Researcher: What surface does this nanobody cover on its target, a phage protein from Bacillales?

The target is MAVAELIGGLLEGILMSFPSKKNRTINNKFRLLRKESWYKEKYSALIQMNHSVRGFVEQTEIENILKDPEATKKFQIEFEKVLKKEDL

The starting nanobody is QVQLVESGGGLVQAGGSLRLSCVVSGSAFNIYRMGWYRQAPGKQRELVAAISSSGRTSYVDSVKGRFTISKDNAKKTVYLQMNSLKPEDTADYFCNLFYRDGGLRLVWGQGTQVTVSS

The two are predicted to dock like this:
Amino acid sequence: MAVAELIGGLLEGILMSFPSKKNRTINNKFRLLRKESWYKEKYSALIQMNHSVRGFVEQTEIENILKDPEATKKFQIEFEKVLKKEDL
Amino acid sequence: QVQLVESGGGLVQAGGSLRLSCVVSGSAFNIYRMGWYRQAPGKQRELVAAISSSGRTSYVDSVKGRFTISKDNAKKTVYLQMNSLKPEDTADYFCNLFYRDGGLRLVWGQGTQVTVSS
Repeated sequence: MAVAELIGGLLEGILMSFPSKKNRTINNKFRLLRKESWYKEKYSALIQMNHSVRGFVEQTEIENILKDPEATKKFQIEFEKVLKKEDL
Repeated sequence: QVQLVESGGGLVQAGGSLRLSCVVSGSAFNIYRMGWYRQAPGKQRELVAAISSSGRTSYVDSVKGRFTISKDNAKKTVYLQMNSLKPEDTADYFCNLFYRDGGLRLVWGQGTQVTVSS
């Protein structure tokens, strides 16, 4: 949990020293995706640097999606649409 | 915020019927699927029935012919009509909603208990 709301004006200094909660969340979601064979066999790590790809993954309930086969198939379809829009 | 509220559970004798309701509150656009799942004590949560945005339905084999999923888009409600109930249908029943809002969202209700006595 970020404690920025409790510290006031010192927040920027503390958060600059640690990965943000947002980045840790996104990175953790990509770590989960990379454990899936359909993901790691098809996608390079370079797509994980793309702003739109990171935004889509951040806003997706990856943890819950990967536990549901039908939802996983839909994620694959929607993820490909994001990649196509970004020419990746 | 999107919230799901289930109702209609209770105690019923074997052979009886119940109708579960799940009301969607909040703004949920681009809905792909609504579903009913159940979880009996000591068991994993399992899909019971699902209905797509186009109205296509699916059911687990153990409830086919006895349970019916339906929806009312105007009331933002999904229903599970449960007929010919058996003791093995006893479980906590959960509604879920799968939709897109930026990313993909999967939201659960708090559940409603169904107990079927012999």

Modeller: It covers helices and connecting loops between target residues Phe56 and Glu78. The patch includes hydrophobic Phe56, Ile65, Ala71 and Phe75, acidic Glu61, Asp68, Glu70 and Glu78, and basic Lys74. The binder's CDR3 supplies most of the contacts, with others from CDR1 and the framework. Numbering is sequential along each chain, without an antibody scheme. All structures and outcomes here are computed, and none has been checked by experiment. Each mutant is built on the running best and compared with it.

Researcher: How does the combination Y32D, G102S and G103S fare?

Modeller: It is expected to hurt badly. In the starting binder, CDR1's Tyr32 rests against target Lys74, while in CDR3 Gly102 grazes target Phe56 and Gln59, and Gly103 hydrogen-bonds to Gln59 through its backbone. The mutant cannot be placed reliably. Losing the ring or restricting the flexible glycines could be responsible, but the effects cannot be separated.

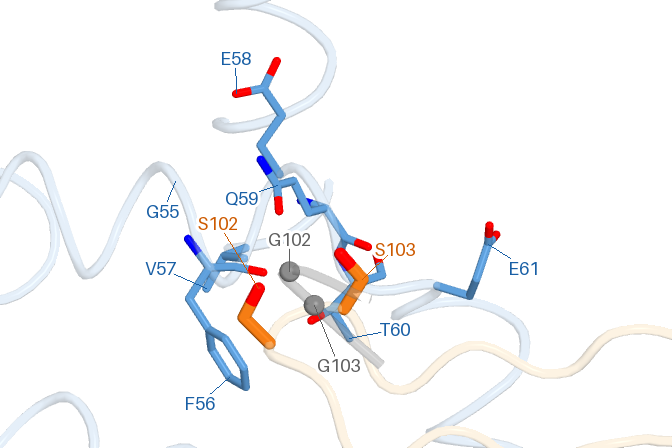
G102S and G103S are laid onto the earlier pose near target Phe56 and Gln59, with old side chains gray, new ones orange and target residues blue. These views use one predicted model apiece and draw its polar contacts as dashes; only those that persist from model to model count as bonds in the text.

Researcher: What about Y32N with R100A and R105Q?

Modeller: That mutant is far inferior by the score. Besides Tyr32, it replaces two CDR3 arginines. Arg100 lies against target Phe56 and forms a salt bridge with Glu78, and Arg105 hydrogen-bonds to the target's Gln59 backbone. No dependable pose emerges, and no single change can be blamed.

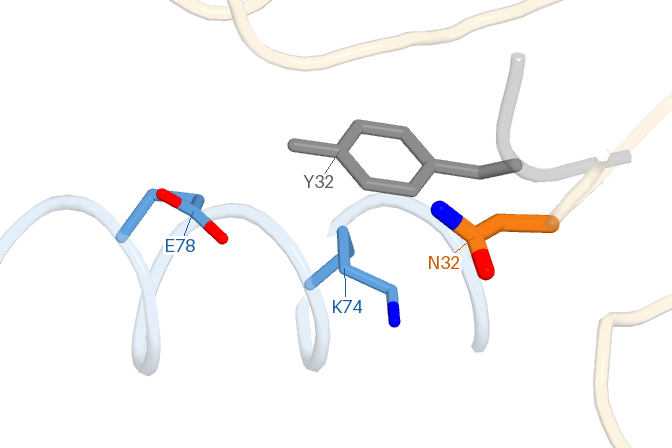
Y32N is shown with target Lys74 and Glu78.

Researcher: What does S58R do in CDR2?

Modeller: It is expected to help. The binder's Ser58 has no lasting contact, whereas the long, positive arginine reaches target Glu70 and forms a salt bridge, a likely source of the gain. In CDR3, Leu104 also picks up packing against target Lys74, and Arg105 against Gln59. This becomes the running best.

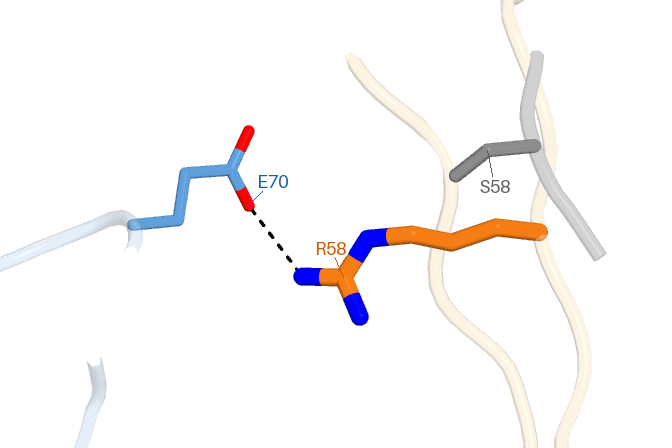
S58R is shown with target Glu70.

Researcher: And S52Y, in the same loop?

Modeller: By the score, it is superior. Ser52 makes no consistent contact, but tyrosine both lies against target Glu70 and hydrogen-bonds to it. A large ring with a polar tip plausibly suits a glutamate, which has a short hydrocarbon stem and a charged end. The running best now carries S52Y and S58R.

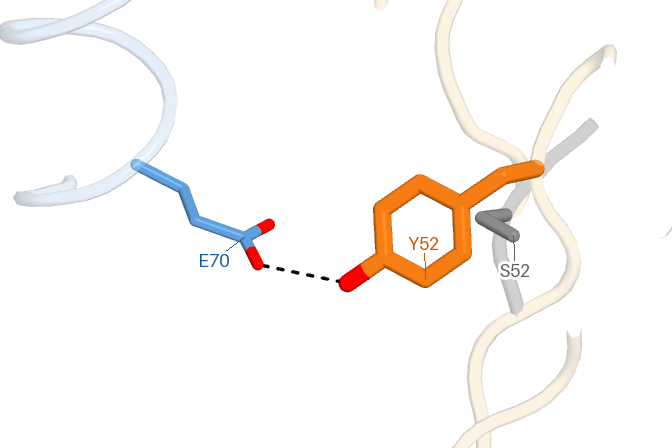
S52Y is shown with target Glu70.

Researcher: What happens with L104I in CDR3?

Modeller: The change is expected to hurt greatly. The backbone of the binder's Leu104 hydrogen-bonds to target Thr60 and to the Glu61 backbone, while its side chain nestles against Lys74, Phe75 and Glu78. With isoleucine, the binder's placement becomes uncertain. Isoleucine is just as large but branches closer to the backbone, so shape probably matters here.

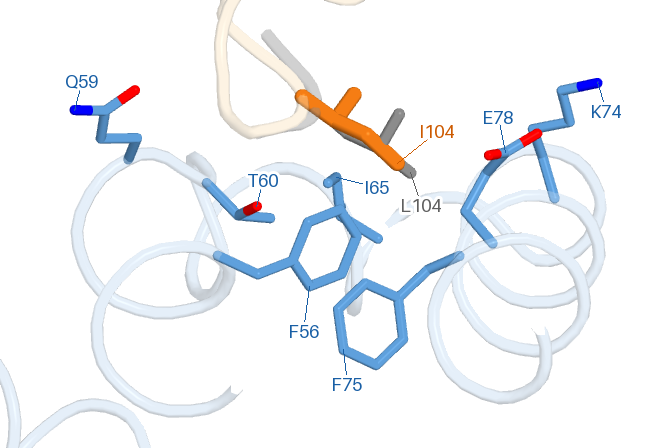
L104I is shown among target residues including Thr60, Lys74, Phe75 and Glu78.

Researcher: How does R100K compare?

Modeller: It is about level by the score. Lysine keeps the salt bridge to target Glu78 but loses arginine's contact with Phe56. That suggests the Phe56 contact is dispensable when the charge pair remains. The running best keeps Arg100.

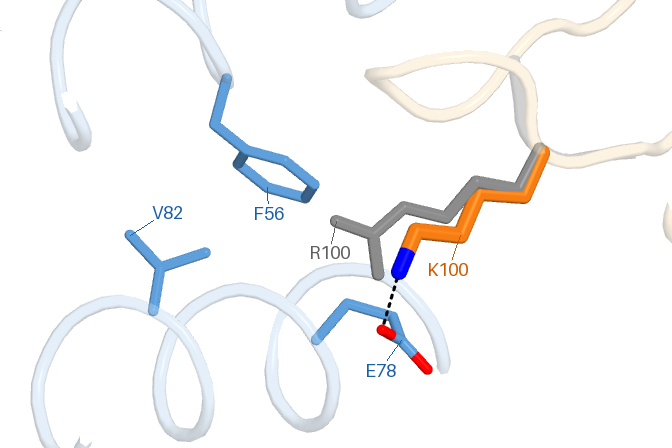
R100K is shown with target Phe56, Glu78 and Val82.

Researcher: And its neighbour, D101S?

Modeller: Little difference is expected. Both aspartate and serine at this binder position only brush target Gln59, so the negative charge seems to matter little. The change is not kept at this point.

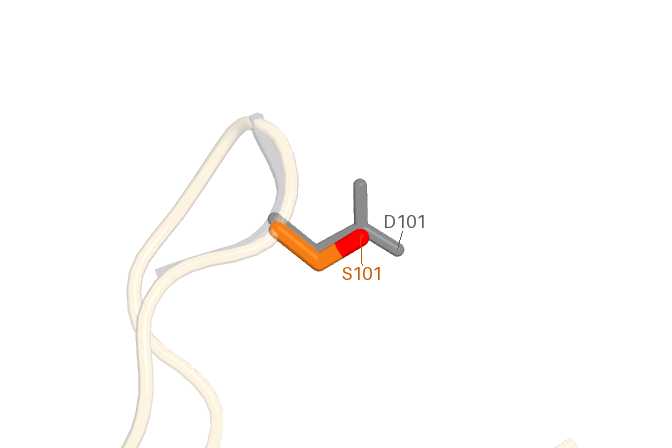
D101S is shown with no target residue close enough to be drawn.

Researcher: What comes of L104Y, L106K and V107F together?

Modeller: The result is much inferior by the score. Alongside Leu104, this replaces the binder's Leu106, which sits against target Asn64, Ile65 and Asp68 and makes backbone hydrogen bonds to Glu61 and Asn64. Its neighbour Val107 only skims Glu61. The prediction settles on no trustworthy arrangement. Added bulk or a charge beside Ile65 might disrupt the fit, though neither is isolated.

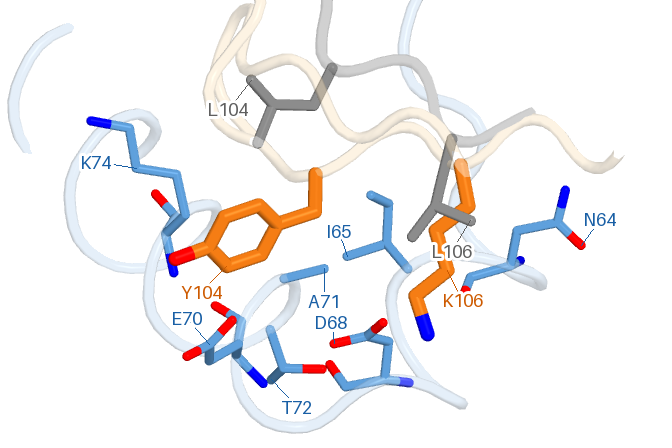
L104Y and L106K are laid onto the earlier pose near target Asn64, Ile65, Asp68 and Lys74.

Researcher: How about Y32L, Y52F and R58T?

Modeller: Together they are expected to hurt considerably. The binder's Leu32 still meets target Lys74. Phe52 stays against target Glu70 but lacks the hydroxyl for the hydrogen bond, and Thr58 loses the contact Arg58 has with Glu70, only a light one in this running best. In CDR3, Arg100 leaves target Phe56, and Leu104 trades Lys74 for Ile65. Reduced polar contact with Glu70 is one possible cause among several.

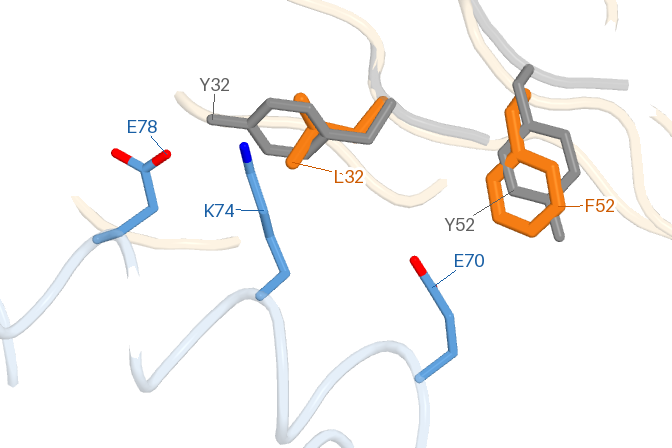
Y52F and Y32L are shown with target Glu70, Lys74 and Glu78.

Researcher: What is the effect of R105G?

Modeller: The score is essentially unchanged. The binder's Arg105 hydrogen-bonds to the target's Gln59 backbone and leans on Glu61, whereas glycine just grazes Glu61. Arg100 also loses its contact with target Phe56. These interactions apparently add little overall, and the running best stays as it is.

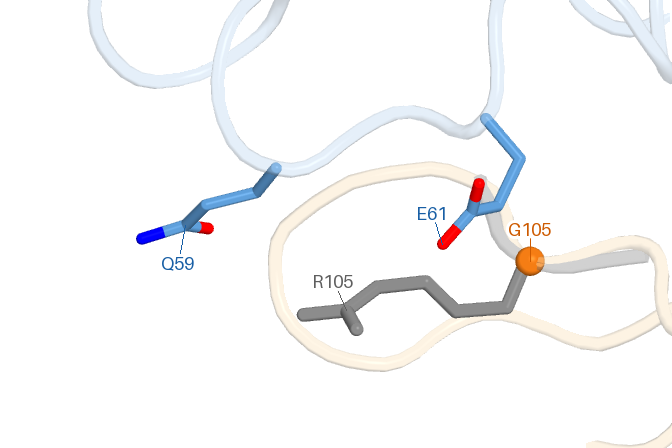
R105G is shown with target Gln59 and Glu61.

Researcher: What about R33F in CDR1?

Modeller: Expect it to hurt severely. The binder's Arg33 forms salt bridges with both target Asp68 and Glu70, and with phenylalanine there is no reliable pose. An uncharged ring cannot pair with these carboxylates, which probably explains the loss.

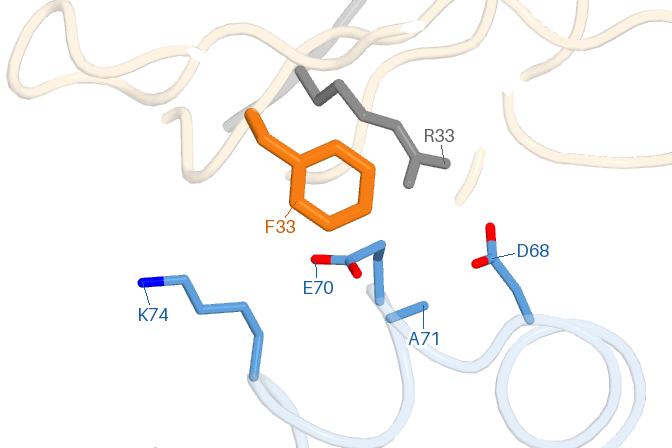
R33F is shown with target Asp68, Glu70, Ala71 and Lys74.

Researcher: How does L106N do?

Modeller: By the score it is inferior, and by a wide margin. Leucine's packing against target Asn64, Ile65 and Asp68 and its backbone hydrogen bonds give way to faint contacts with Glu61, Asn64 and Ile65. Polar asparagine is probably a poor partner for Ile65, and side-chain packing may be what holds this stretch of binder backbone in position.

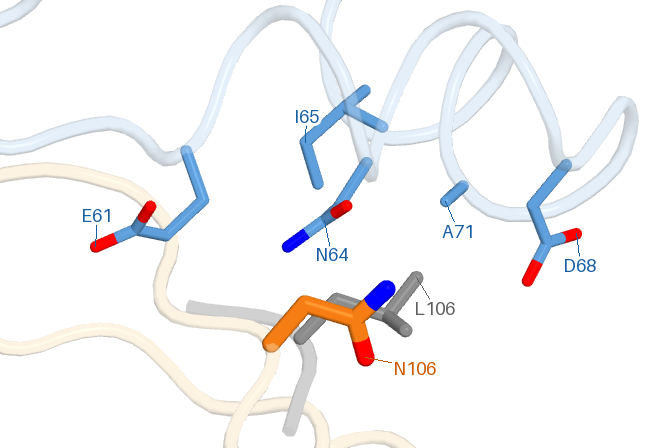
L106N is shown with target Glu61, Asn64, Ile65 and Asp68.

Researcher: And R105W?

Modeller: Tryptophan is expected to hurt a great deal. It replaces the binder arginine beside target Gln59 and Glu61, and the complex can no longer be modelled with confidence. Since glycine is tolerated, the bulky ring is a likelier culprit than the missing charge.

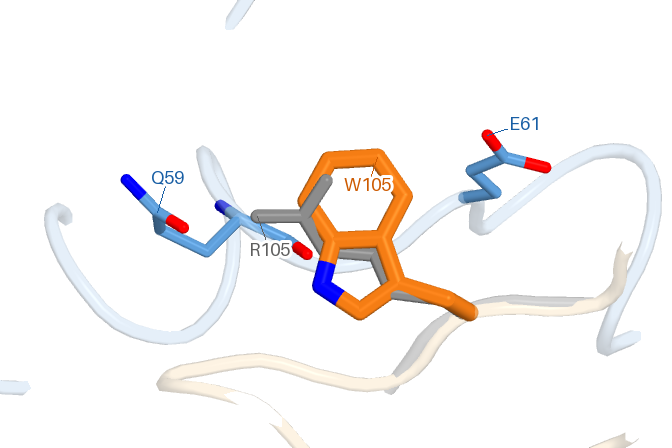
R105W is shown with target Gln59 and Glu61.

Researcher: What does R105Y give?

Modeller: A mutant that is far inferior by the score. Yet tyrosine keeps both the hydrogen bond to the target's Gln59 backbone and the packing against Glu61, so the contacts do not explain the drop. With tryptophan, it suggests that this position tolerates aromatic rings poorly.

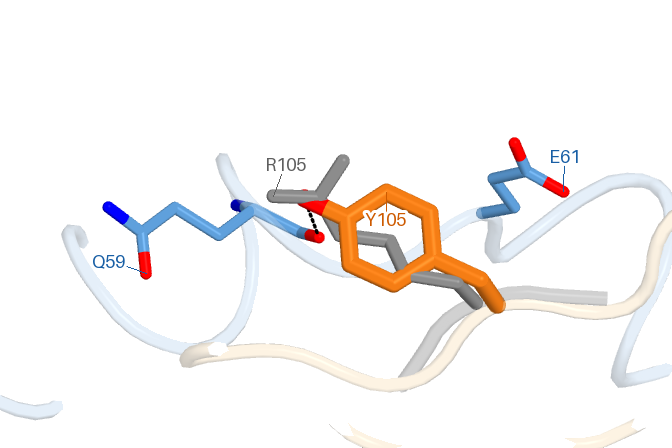
R105Y is shown with target Gln59 and Glu61.

Researcher: How does G103L turn out?

Modeller: It is expected to hurt heavily. The binder's Gly103 makes a backbone hydrogen bond to target Gln59, and the leucine mutant has no well-defined placement. The loop may need a conformation that favors glycine, or may lack room for a side chain. Either would also fit the earlier mutant containing G103S.

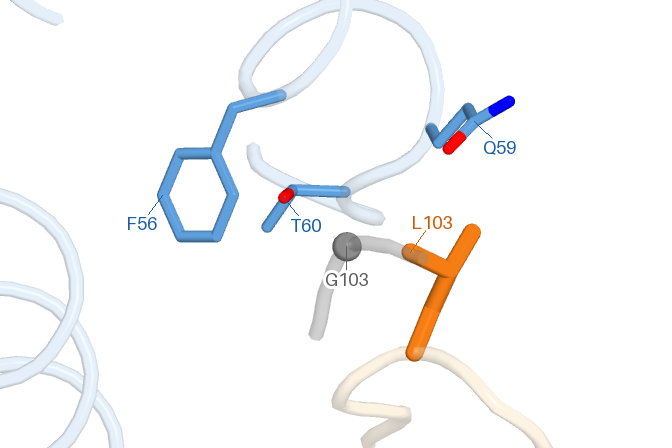
G103L is shown with target Phe56, Gln59 and Thr60.

Researcher: What about F29S combined with D101S and R105G?

Modeller: This mutant is superior by the score. Binder position 29, in CDR1, has no persistent target contact as either residue. Ser101 brushes target Gln59 as aspartate does, and Gly105 gives up arginine's hydrogen bond and only skims target Glu61. The contacts do not account for the gain. D101S and R105G are each neutral alone, but F29S has no separate test, so credit belongs to the combination. All three enter the running best.

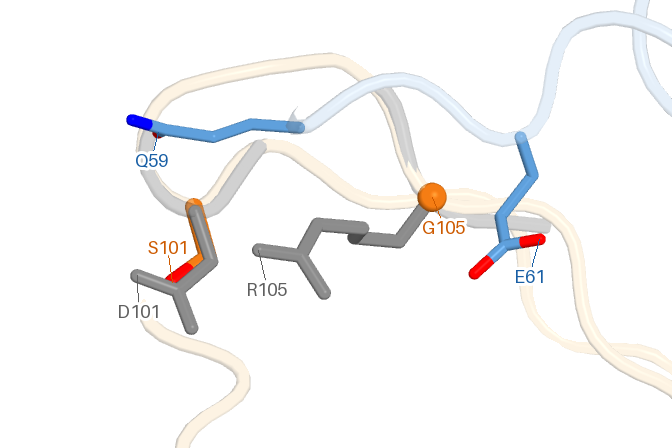
R105G and D101S are shown with target Gln59 and Glu61.

Researcher: What does L106Q do on that background?

Modeller: Glutamine is expected to hurt substantially. The binder's Leu106 still lies against target Asn64, Ile65 and Asp68, with a backbone hydrogen bond to Asn64, while the mutant yields no credible pose. As with asparagine, a polar amide seems a poor substitute for a hydrophobic side chain here.

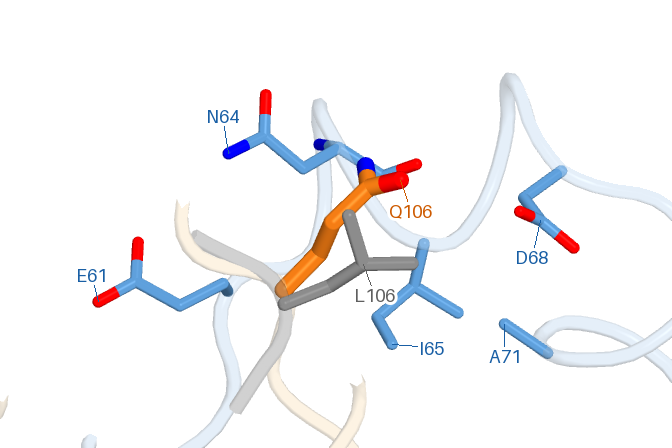
L106Q is laid onto the earlier pose near target Asn64, Ile65 and Asp68.

Researcher: And R33H with S101K and G102D?

Modeller: The score marks it as greatly inferior. The binder's Ser101 and Gly102 make only glancing contacts around target Gln59, but Arg33 pairs with Asp68 and Glu70. The mutant's position on the target is unresolved. Histidine is shorter and mostly uncharged, so lost salt bridges would fit the R33F result, although the CDR3 changes may contribute.

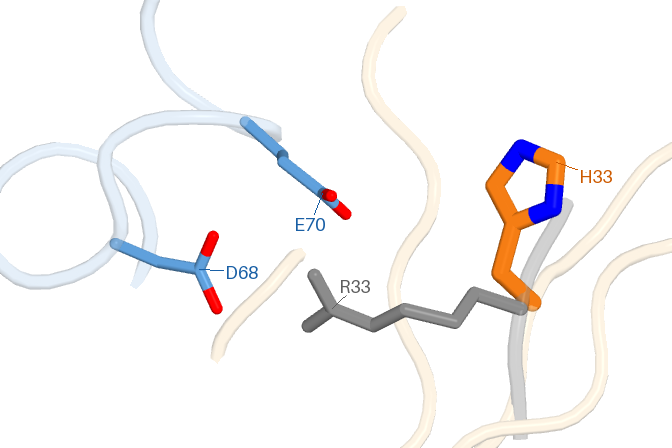
R33H is laid onto the earlier pose near target Asp68 and Glu70.

Researcher: Which design is best overall?

Modeller: The one carrying F29S, S52Y, S58R, D101S and R105G. It is far superior to the start by the score, and its interface is predicted with confidence.

Its sequence is QVQLVESGGGLVQAGGSLRLSCVVSGSASNIYRMGWYRQAPGKQRELVAAIYSSGRTRYVDSVKGRFTISKDNAKKTVYLQMNSLKPEDTADYFCNLFYRSGGLGLVWGQGTQVTVSS

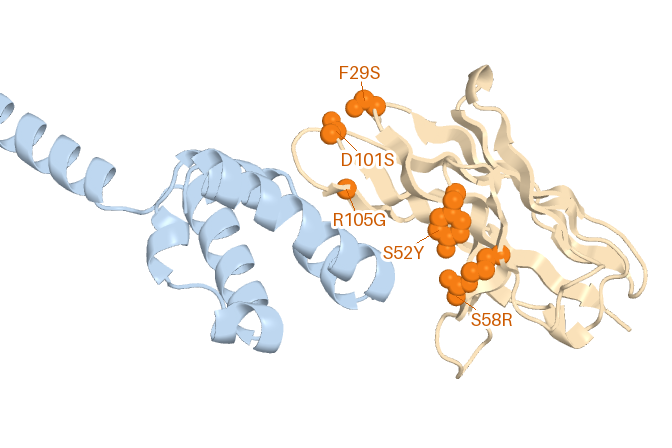
The whole final complex is shown with the target pale blue, the binder pale orange and side chains that differ from the start as orange spheres.

Researcher: So what does this target want from a binder?

Modeller: The predictions favor positive charges and hydrogen-bond donors around target Asp68 and Glu70. The binder's Arg33 pairs with both, while Tyr52 and Arg58 add contacts to Glu70. At binder position 100, arginine or lysine can pair with target Glu78.

In CDR3, they favor glycine at 103 and leucine at 104 and 106. This stretch hydrogen-bonds through its backbone to target Gln59, Thr60, Glu61 and Asn64, with the leucines set against Phe75 and Ile65 respectively. The binder's Phe98 covers target Ile65, Ala71 and Lys74, and Tyr32 rests on Lys74, though neither is tested alone.

Binder position 101 accepts aspartate or serine, and 105 accepts arginine or glycine. The predictions argue against aromatic rings at 105, polar amides at 106, bulk at 103, giving up Arg33, and even the modest swap to isoleucine at 104.